A leucine in a loop near the target's N-terminus marks this site, ringed by side chains of a 74-residue helical minibinder. The target is a TLDc domain-containing protein from Paramecium.

Target sequence: MSNIYKLSDPFLIFSSKCDGHSLKQLYFKCQDFIDYPVLLVIQTNQNIIFGAFCDKMLTVKNKYVGSSETFLFTLQPEERKYNPTSGNRDYMMCAPDYLAFGSGKSGPAFQIDSELNKGFTYQSDTYDNPLFTEQKNQNRFKCLSIEVYYLK

Starting binder: MSEPESFAVELLKNPVAAQATLFALYQYGEMDGFSEEEMEILRRKYERFIRYVTDEKLRERAEKLYRKYFEGEN

Predicted complex (target, then binder):
């Protein structure tokens, strides 16, 4: 089987700045691309840029989905990749009123609210990720922008 | 407003989108077992990225990776 989708280019589906600060609108925009992998990019008010790649599109499901091909990443302040660990298989959760990646005893790697304006972050068992905040003991952040791309 | 496919190249002019794109291309380029066909697709994606990206530092990084993967540079 060809890995051609892994070599695809990103195409913008949703931008919170252009399409509104609504998780429902994000899901609405993504539903036409259900067969494509997704790239999620979040820019915080603390100049942190992070995101996720998932082989499942962001469509409403009330359970964790995705595969071990899912990973998190930072782009600023530094570029790092955070692959899934053997800790659990809770890669991505697209709930009706929140979007989350990972899980663990402390919490998800990150979770974004239904208005796409704030979230929280923990070191998850799934990704063994850092906090996506400026300081080590800070678990909350505000979103300046959220962009969603499909890969084709 | 254009179709998503028609704007793929124009998105490389967005520094954040370009950075995410290059990061993804790098992750795929480090994967073992790509066929000759898949490597050619990757090569063309790097060429397009280099051609259209506006951020000079990202272009320089992409050019270094291109030489590593496709011109035998170590």
């Amino acid at each position: 089987m060809s890995n051609i989708y892994k070599l695809s280019d990103p195409f913008l589906i949703f931008s919170s700045k252009c399409d509104g600060h609504s998780l429902k609108q994000l899901y609405f925009k993504c539903q036409d691309f259900i067969d494509y992998p997704v790239l999620l990019v979040i820019q915080t008010n603390q100049n942190i840029i992070f995101g996720a790649f998932c082989d499942k599109m962001l469509t409403v499901k009330n359970k964790y989905v995705g595969s071990s091909e899912t990973f998190l990443f930072t782009l600023q302040p530094e570029e790092r990749k955070y692959n899934p660990t053997s800790g659990n298989r809770d890669y991505m959760m697209c709930a009706p009123d929140y979007l989350a990646f990972g899980s663990g005893k402390s919490g998800p790697a990150f979770q974004i609210d239904s208005e796409l304006n704030k979230g929280f972050t923990y070191q998850s068992d799934t990704y063994d990720n850092p906090l996506f905040t400026e300081q080590k003991n800070q678990n909350r952040f505000k979103c300046l922008s959220i962009e969603v791309y499909y890969l084709k | 407003m254009s179709e998503p496919e028609s704007f793929a190249v124009e998105l490389l002019k967005n520094p954040v989108a370009a950075q995410a794109t290059l990061f993804a291309l790098y992750q795929y380029g480090e994967m073992d077992g790509f066929s000759e066909e898949e490597m050619e697709i990757l090569r063309r994606k790097y060429e397009r990225f280099i051609r259209y990206v506006t951020d000079e530092k990202l272009r320089e990084r992409a050019e270094k990776l291109y030489r590593k993967y496709f011109e035998g540079e170590n």

All structures and binding outcomes here are computed, not measured. Each step mutates the template, meaning the best binder so far.

## Step 1: Gly33

Problem: Loop residue Gly33 makes no steady target contact. Should we worry about mutating glycine 33 to aspartate?

Solution: Yes, binding is predicted to worsen. No reliable pose emerges, perhaps because the loop needs glycine's flexibility.

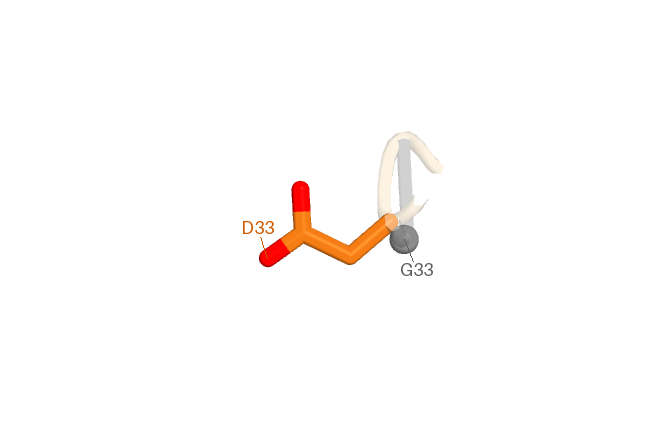
Glycine 33 (gray) to aspartate (orange), overlaid on the template's pose, with target residues, elsewhere blue, too distant to draw. Each close-up shows one of several predicted models, with close polar atoms joined by dashes; the text goes by what most predictions agree on, which may be fewer bonds.

## Step 2: Lys45

Problem: In helix 3, Lys45 touches target Leu7, hydrogen-bonds to its backbone and salt-bridges target Asp9. Does lysine 45 to leucine retain, exceed or fall short of the template's binding?

Solution: It is predicted to fall short. The binder's placement becomes uncertain, probably because leucine can make neither polar interaction.

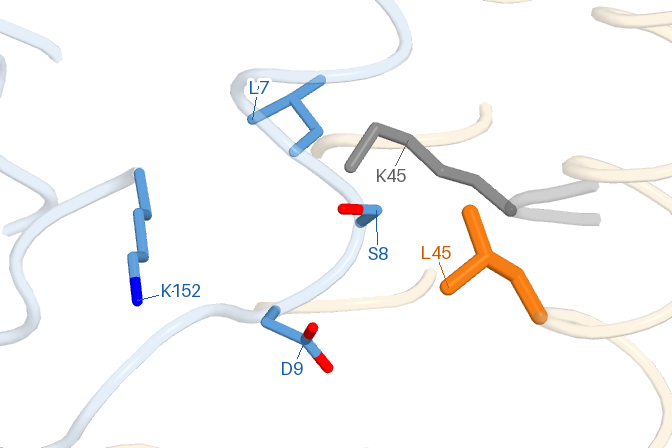
Lysine 45 to leucine, beside target Leu7 and Asp9.

## Step 3: Pro4 and Tyr26

Problem: Neither Pro4 (helix 1) nor Tyr26 (helix 2) steadily touches the target. Do proline 4 to glutamate and tyrosine 26 to lysine make a stronger partner?

Solution: Yes, a stronger one is predicted, and both join the template. Glu4 contacts target Phe11 and salt-bridges target Lys152, while Lys26 makes no steady contact. The bridge may help, but this step cannot separate the mutations.

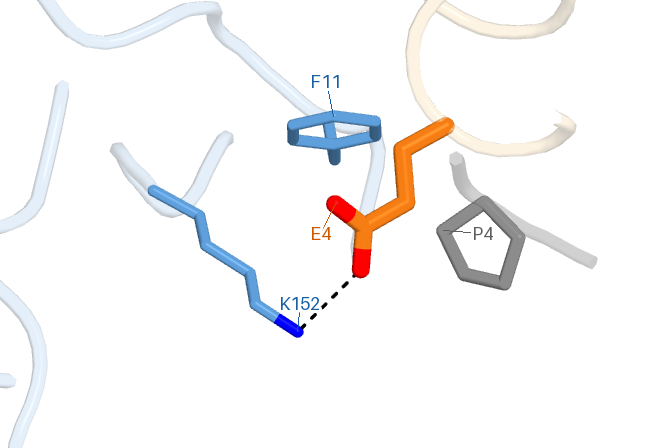
Proline 4 to glutamate, near target Phe11 and Lys152, with the old binder overlaid on the new pose.

## Step 4: Leu42

Problem: Leu42 in helix 3 rests against target Leu7. Leucine 42 to methionine: keep, cut or indifferent?

Solution: Indifferent; predicted binding is about flat, so leucine stays. Met42 has no steady target contact, suggesting that this particular contact is dispensable.

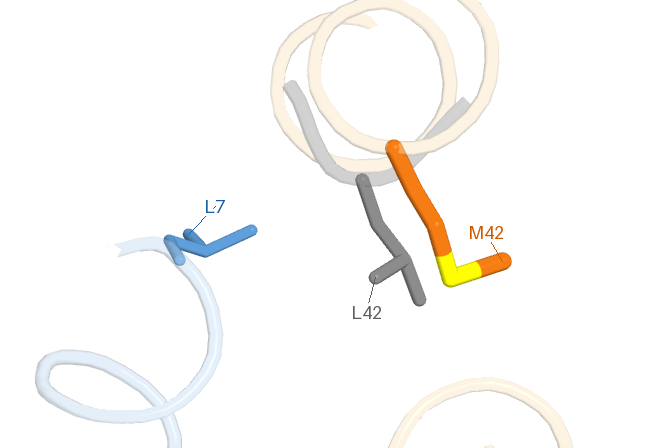
Leucine 42 to methionine, beside target Leu7.

## Step 5: Phe23

Problem: Phe23 in helix 2 lies against target Phe73, Leu75, Glu79, Arg80 and Lys81. True or false: phenylalanine 23 to aspartate boosts affinity.

Solution: False; predicted affinity drops sharply. No dependable pose remains, likely because aspartate uncovers a hydrophobic patch and repels target Glu79.

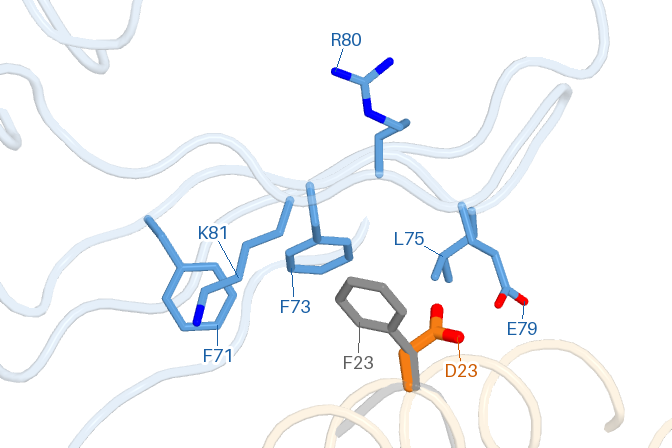
Phenylalanine 23 to aspartate, overlaid on the template's pose near target Phe73, Leu75 and Glu79.

## Step 6: Leu42

Problem: Leu42 still touches target Leu7. Might leucine 42 to aspartate wreck binding?

Solution: Yes, modelled binding is far worse, with no trustworthy pose. Since methionine is tolerated, the likely trouble is a charge in nonpolar surroundings.

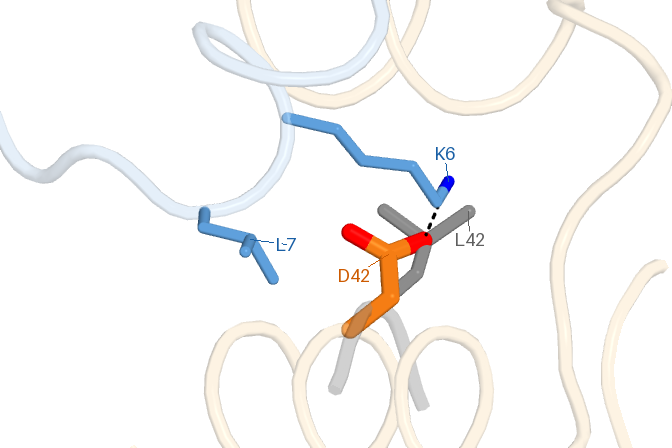
Leucine 42 to aspartate, near target Lys6 and Leu7.

## Step 7: Phe7

Problem: The binder's Phe7, in helix 1, meets target Phe11. Determine how phenylalanine 7 to glutamine compares with the template.

Solution: It exceeds the template's predicted binding and is carried forward. Gln7 still meets Phe11. Binder Tyr28 gains packing and a backbone hydrogen bond with target Tyr5, and binder Phe34 shifts from target Asn3 to Lys6, so the benefit may be indirect.

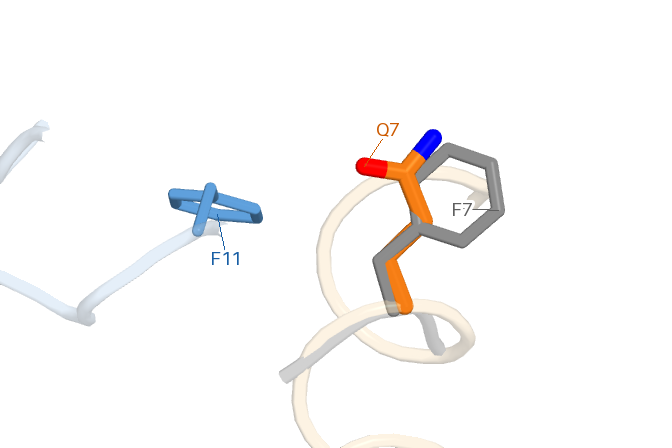
Phenylalanine 7 to glutamine, beside target Phe11.

## Step 8: Gln7 and Gln19

Problem: Gln7 touches target Phe11. Gln19, in helix 2, touches target Leu75 and hydrogen-bonds to its backbone and to target Gln76 and Glu79. Do glutamine 7 to leucine and glutamine 19 to serine make a stronger partner?

Solution: No, a much weaker one is predicted, without a reliable pose. Serine may be too short for those bonds, though either mutation could be responsible.

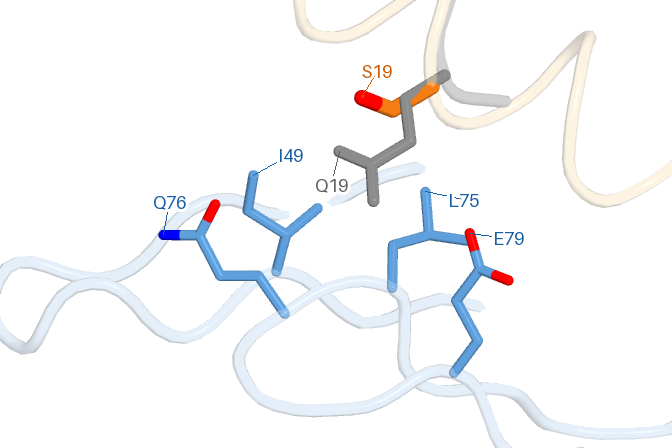
Glutamine 19 to serine, near target Leu75, Gln76 and Glu79.

## Step 9: Val16

Problem: Val16 in helix 2 contacts target Ile49. Make the call on valine 16 to phenylalanine: keep, cut or indifferent?

Solution: Cut; computed binding worsens. The ring also reaches target Val41, Ile42, Gln43 and Glu147, but binder Gln19 loses target Leu75 and Glu79. Despite new salt bridges elsewhere, the bulk may displace the helix unfavorably.

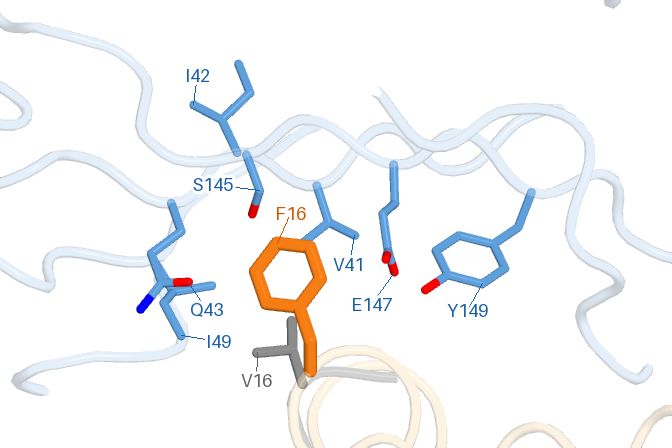
Valine 16 to phenylalanine, among target Val41, Gln43, Ile49 and Glu147.

## Step 10: Glu38

Problem: Glu38 in helix 3 leans on target Leu7. True or false: glutamate 38 to aspartate raises affinity.

Solution: False; predicted affinity stays about level, and glutamate remains. Asp38 keeps that contact and salt-bridges target Lys6, while contacts elsewhere come and go. Either acid seems to fit.

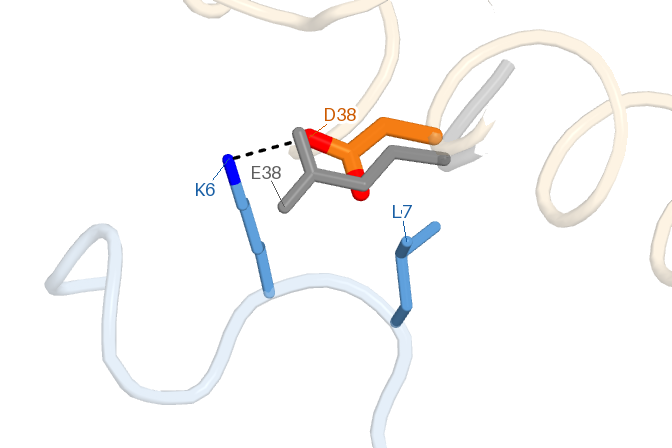
Glutamate 38 to aspartate, beside target Lys6 and Leu7.

## Step 11: Ala17 and Thr21

Problem: In helix 2, Ala17 sits against target Tyr149 and Thr21 grazes target Pro10. Is combining alanine 17 to valine with threonine 21 to isoleucine cause for worry?

Solution: Yes, binding is expected to worsen. Val17 keeps its contact and Ile21 settles against Pro10, but binder Tyr28 and Phe34 lose target Tyr5 and Lys6, respectively. Added bulk at either position may shift the binder.

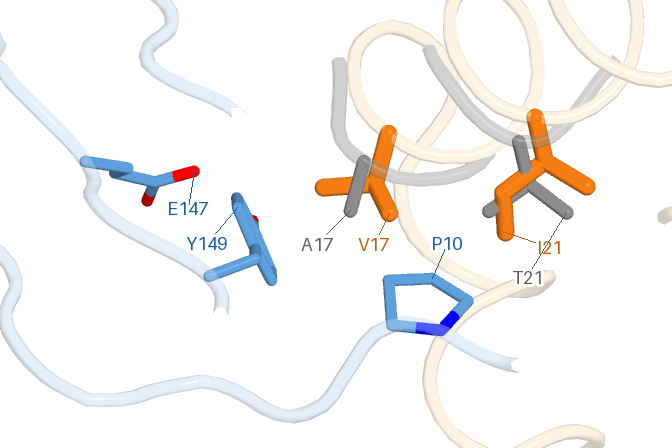
Alanine 17 to valine and threonine 21 to isoleucine, near target Pro10 and Tyr149.

## Step 12: Ala20

Problem: Ala20 in helix 2 only brushes target Leu39, Val41 and Leu75. Does alanine 20 to tryptophan retain, exceed or fall short of the template's binding?

Solution: It roughly retains predicted binding and is not adopted. Trp20 engages target Leu39, Phe73, Leu75 and Leu151, but losses along the target's Tyr5 to Leu7 stretch may cancel the gain.

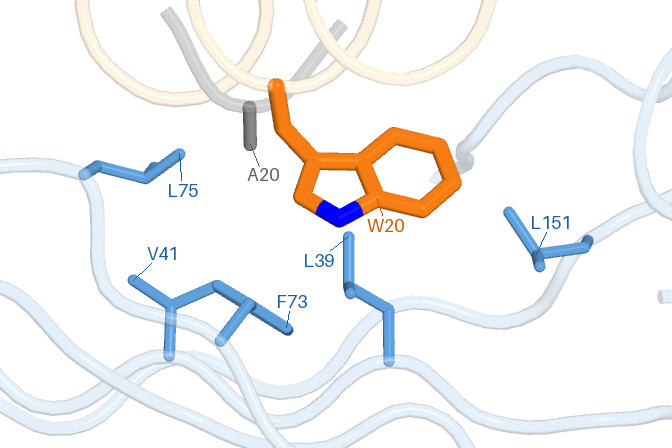
Alanine 20 to tryptophan, among target Leu39, Phe73, Leu75 and Leu151.

## Step 13: Thr21 and Tyr28

Problem: Thr21 skims target Pro10. Tyr28, also in helix 2, contacts target Tyr5, Lys6 and Leu7, hydrogen-bonding to the Tyr5 and Lys6 backbone. Do threonine 21 to tyrosine and tyrosine 28 to threonine make a stronger partner?

Solution: No, a roughly equivalent one is predicted, so the template stands. Tyr21 presses on target Pro10 and hydrogen-bonds to target Asp9, possibly compensating for Thr28 reaching only Lys6.

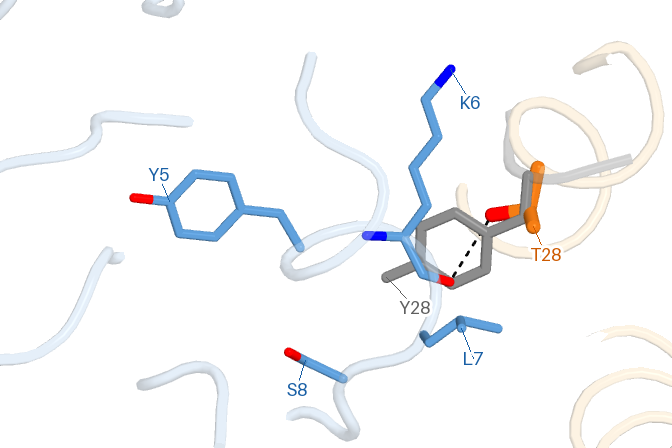
Tyrosine 28 to threonine, near target Tyr5, Lys6 and Leu7.

## Step 14: Ile41

Problem: Ile41 in helix 3 contacts target Leu7. Isoleucine 41 to tryptophan: keep, cut or indifferent?

Solution: Cut; modelled binding worsens greatly. Trp41 hardly reaches Leu7, and binder Tyr28, Met31 and Phe34 lose their packing against target Lys6. The large ring probably disrupts this cluster.

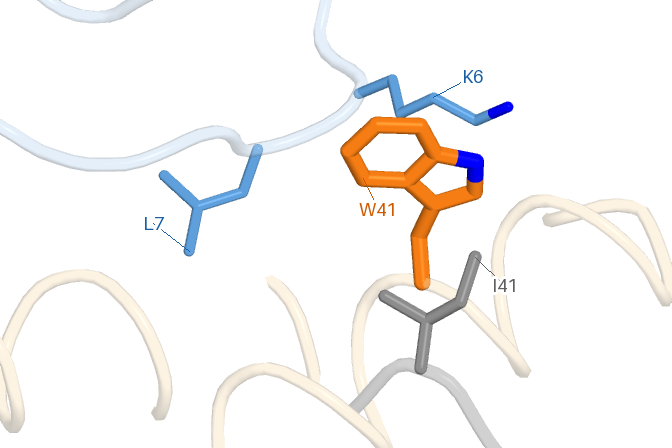
Isoleucine 41 to tryptophan, beside target Lys6 and Leu7.

## Step 15: Gln19

Problem: Gln19 hydrogen-bonds to target Gln76, Glu79 and the Leu75 backbone. True or false: glutamine 19 to tyrosine boosts affinity.

Solution: False; computed affinity falls steeply. No convincing pose appears, perhaps because the rigid ring cannot fit where glutamine does.

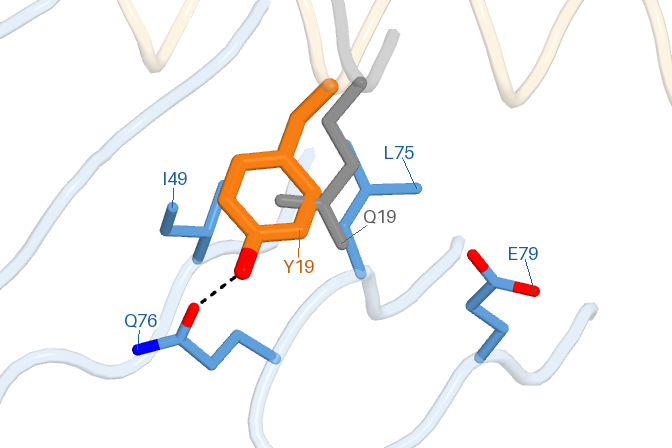
Glutamine 19 to tyrosine, near target Leu75, Gln76 and Glu79.

## Step 16: Glu4

Problem: Glu4 touches target Phe11 and Lys152, salt-bridging the latter. Should glutamate 4 to arginine worry us?

Solution: Yes, binding is predicted to weaken. Arg4 keeps the packing but loses the bridge, suggesting that negative charge matters here.

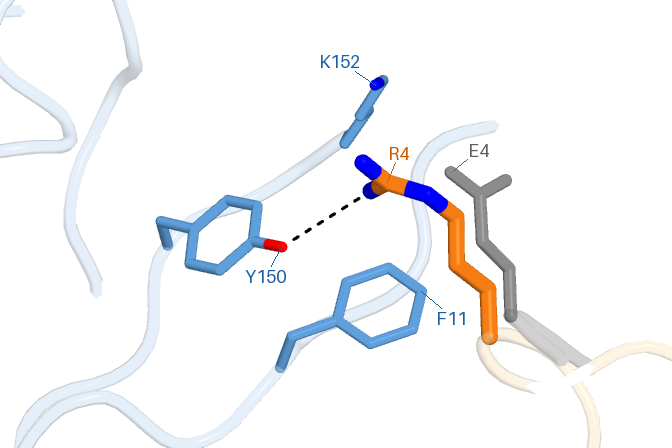
Glutamate 4 to arginine, beside target Phe11 and Lys152.

## Step 17: Ala17

Problem: Ala17 rests on target Tyr149. Determine how alanine 17 to tyrosine compares with the template.

Solution: Its predicted binding falls short. Tyr17 adds packing and a backbone hydrogen bond with target Pro10, but binder Leu11, Gln19 and Tyr28 lose interactions, which suggests crowding.

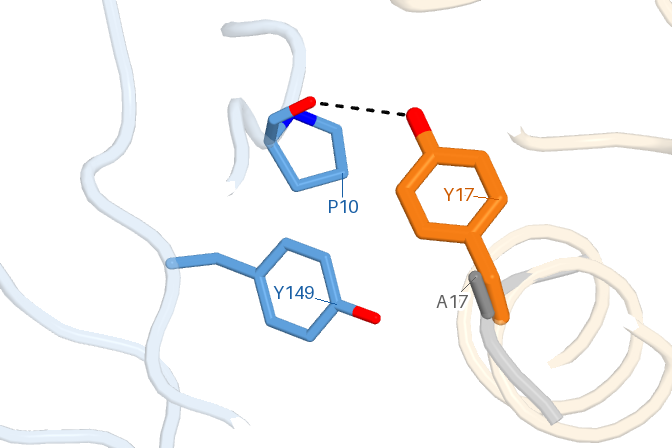
Alanine 17 to tyrosine, near target Pro10 and Tyr149.

## Step 18: Ala24

Problem: Ala24 in helix 2 has no steady target contact. Does alanine 24 to leucine make a stronger partner?

Solution: Yes, a far stronger one is predicted, and it becomes the template. Leu24 reaches target Pro10, Leu39 and Leu151, probably filling a hydrophobic gap. Binder Phe23, Lys26 and Gln27 gain target Phe71, Glu79 and Lys81, respectively, while Gln19 releases target Leu75 and Gln76.

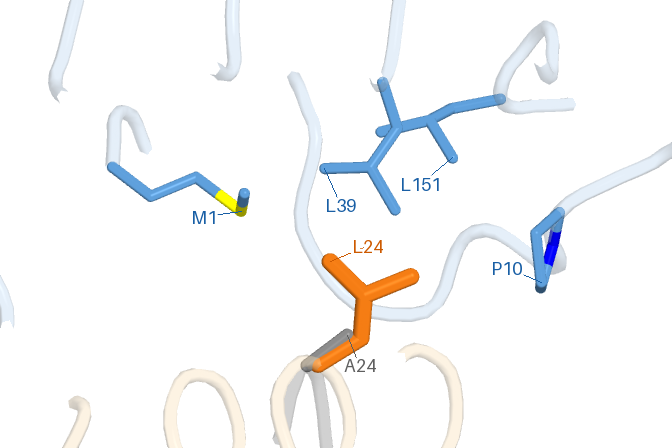
Alanine 24 to leucine, among target Pro10, Leu39 and Leu151.

## Step 19: Ala17

Problem: With Leu24 in place, Ala17 still touches target Tyr149. Alanine 17 to tyrosine: keep, cut or indifferent?

Solution: Cut; predicted binding worsens again. Tyr17 contacts target Pro10 and Tyr149, apparently at the expense of binder Leu11, which loses both. Binder Gln7 also loses target Phe11.

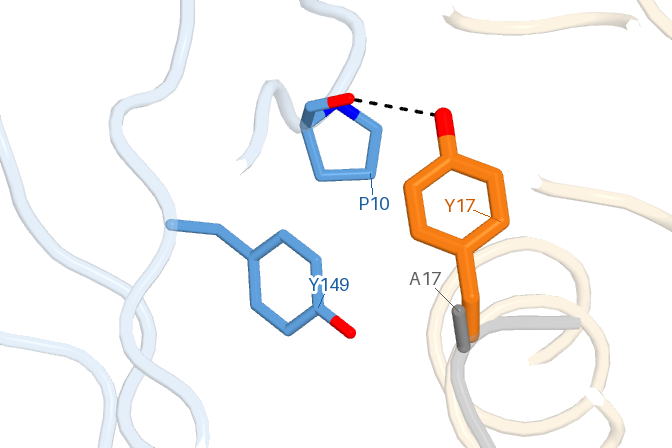
Alanine 17 to tyrosine, beside target Pro10 and Tyr149.

## What this target wants

The best design carries proline 4 to glutamate, phenylalanine 7 to glutamine, alanine 24 to leucine and tyrosine 26 to lysine. It is predicted to bind far better than the start.

Final binder: MSEEESQAVELLKNPVAAQATLFLLKQYGEMDGFSEEEMEILRRKYERFIRYVTDEKLRERAEKLYRKYFEGEN

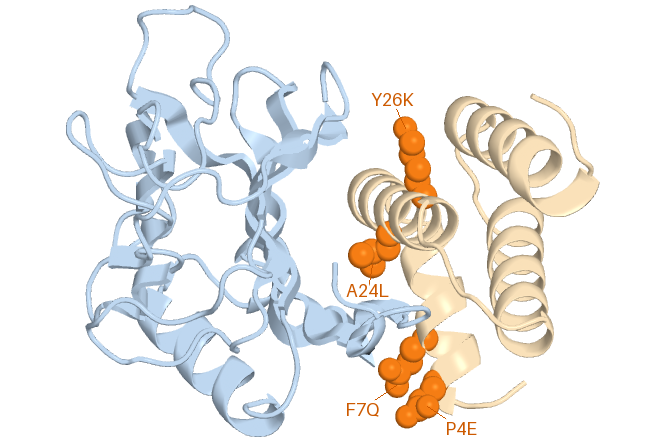
The final complex, with the target pale blue, the binder pale orange and the mutated side chains as orange spheres.

The predictions favor a hydrophobic center on helix 2, with binder Phe23 against target Phe73 and Leu75, and binder Leu24 against target Pro10, Leu39 and Leu151. Around target Leu7, they favor medium-sized nonpolar side chains at binder positions 41 and 42. Complementary charges complete the interface: binder Glu4 with target Lys152, binder Lys45 with target Asp9 and, less certainly, binder Lys26 with target Glu79.

The predictions also prefer glutamine at binder positions 7 and 19, although Gln19's final contacts do not explain its role. They disfavor aspartate at 23, 33 or 42, arginine at 4, and large rings at 16, 17, 19 or 41. Extra bulk appears to pay only where it fills a gap and leaves most of the interface seated.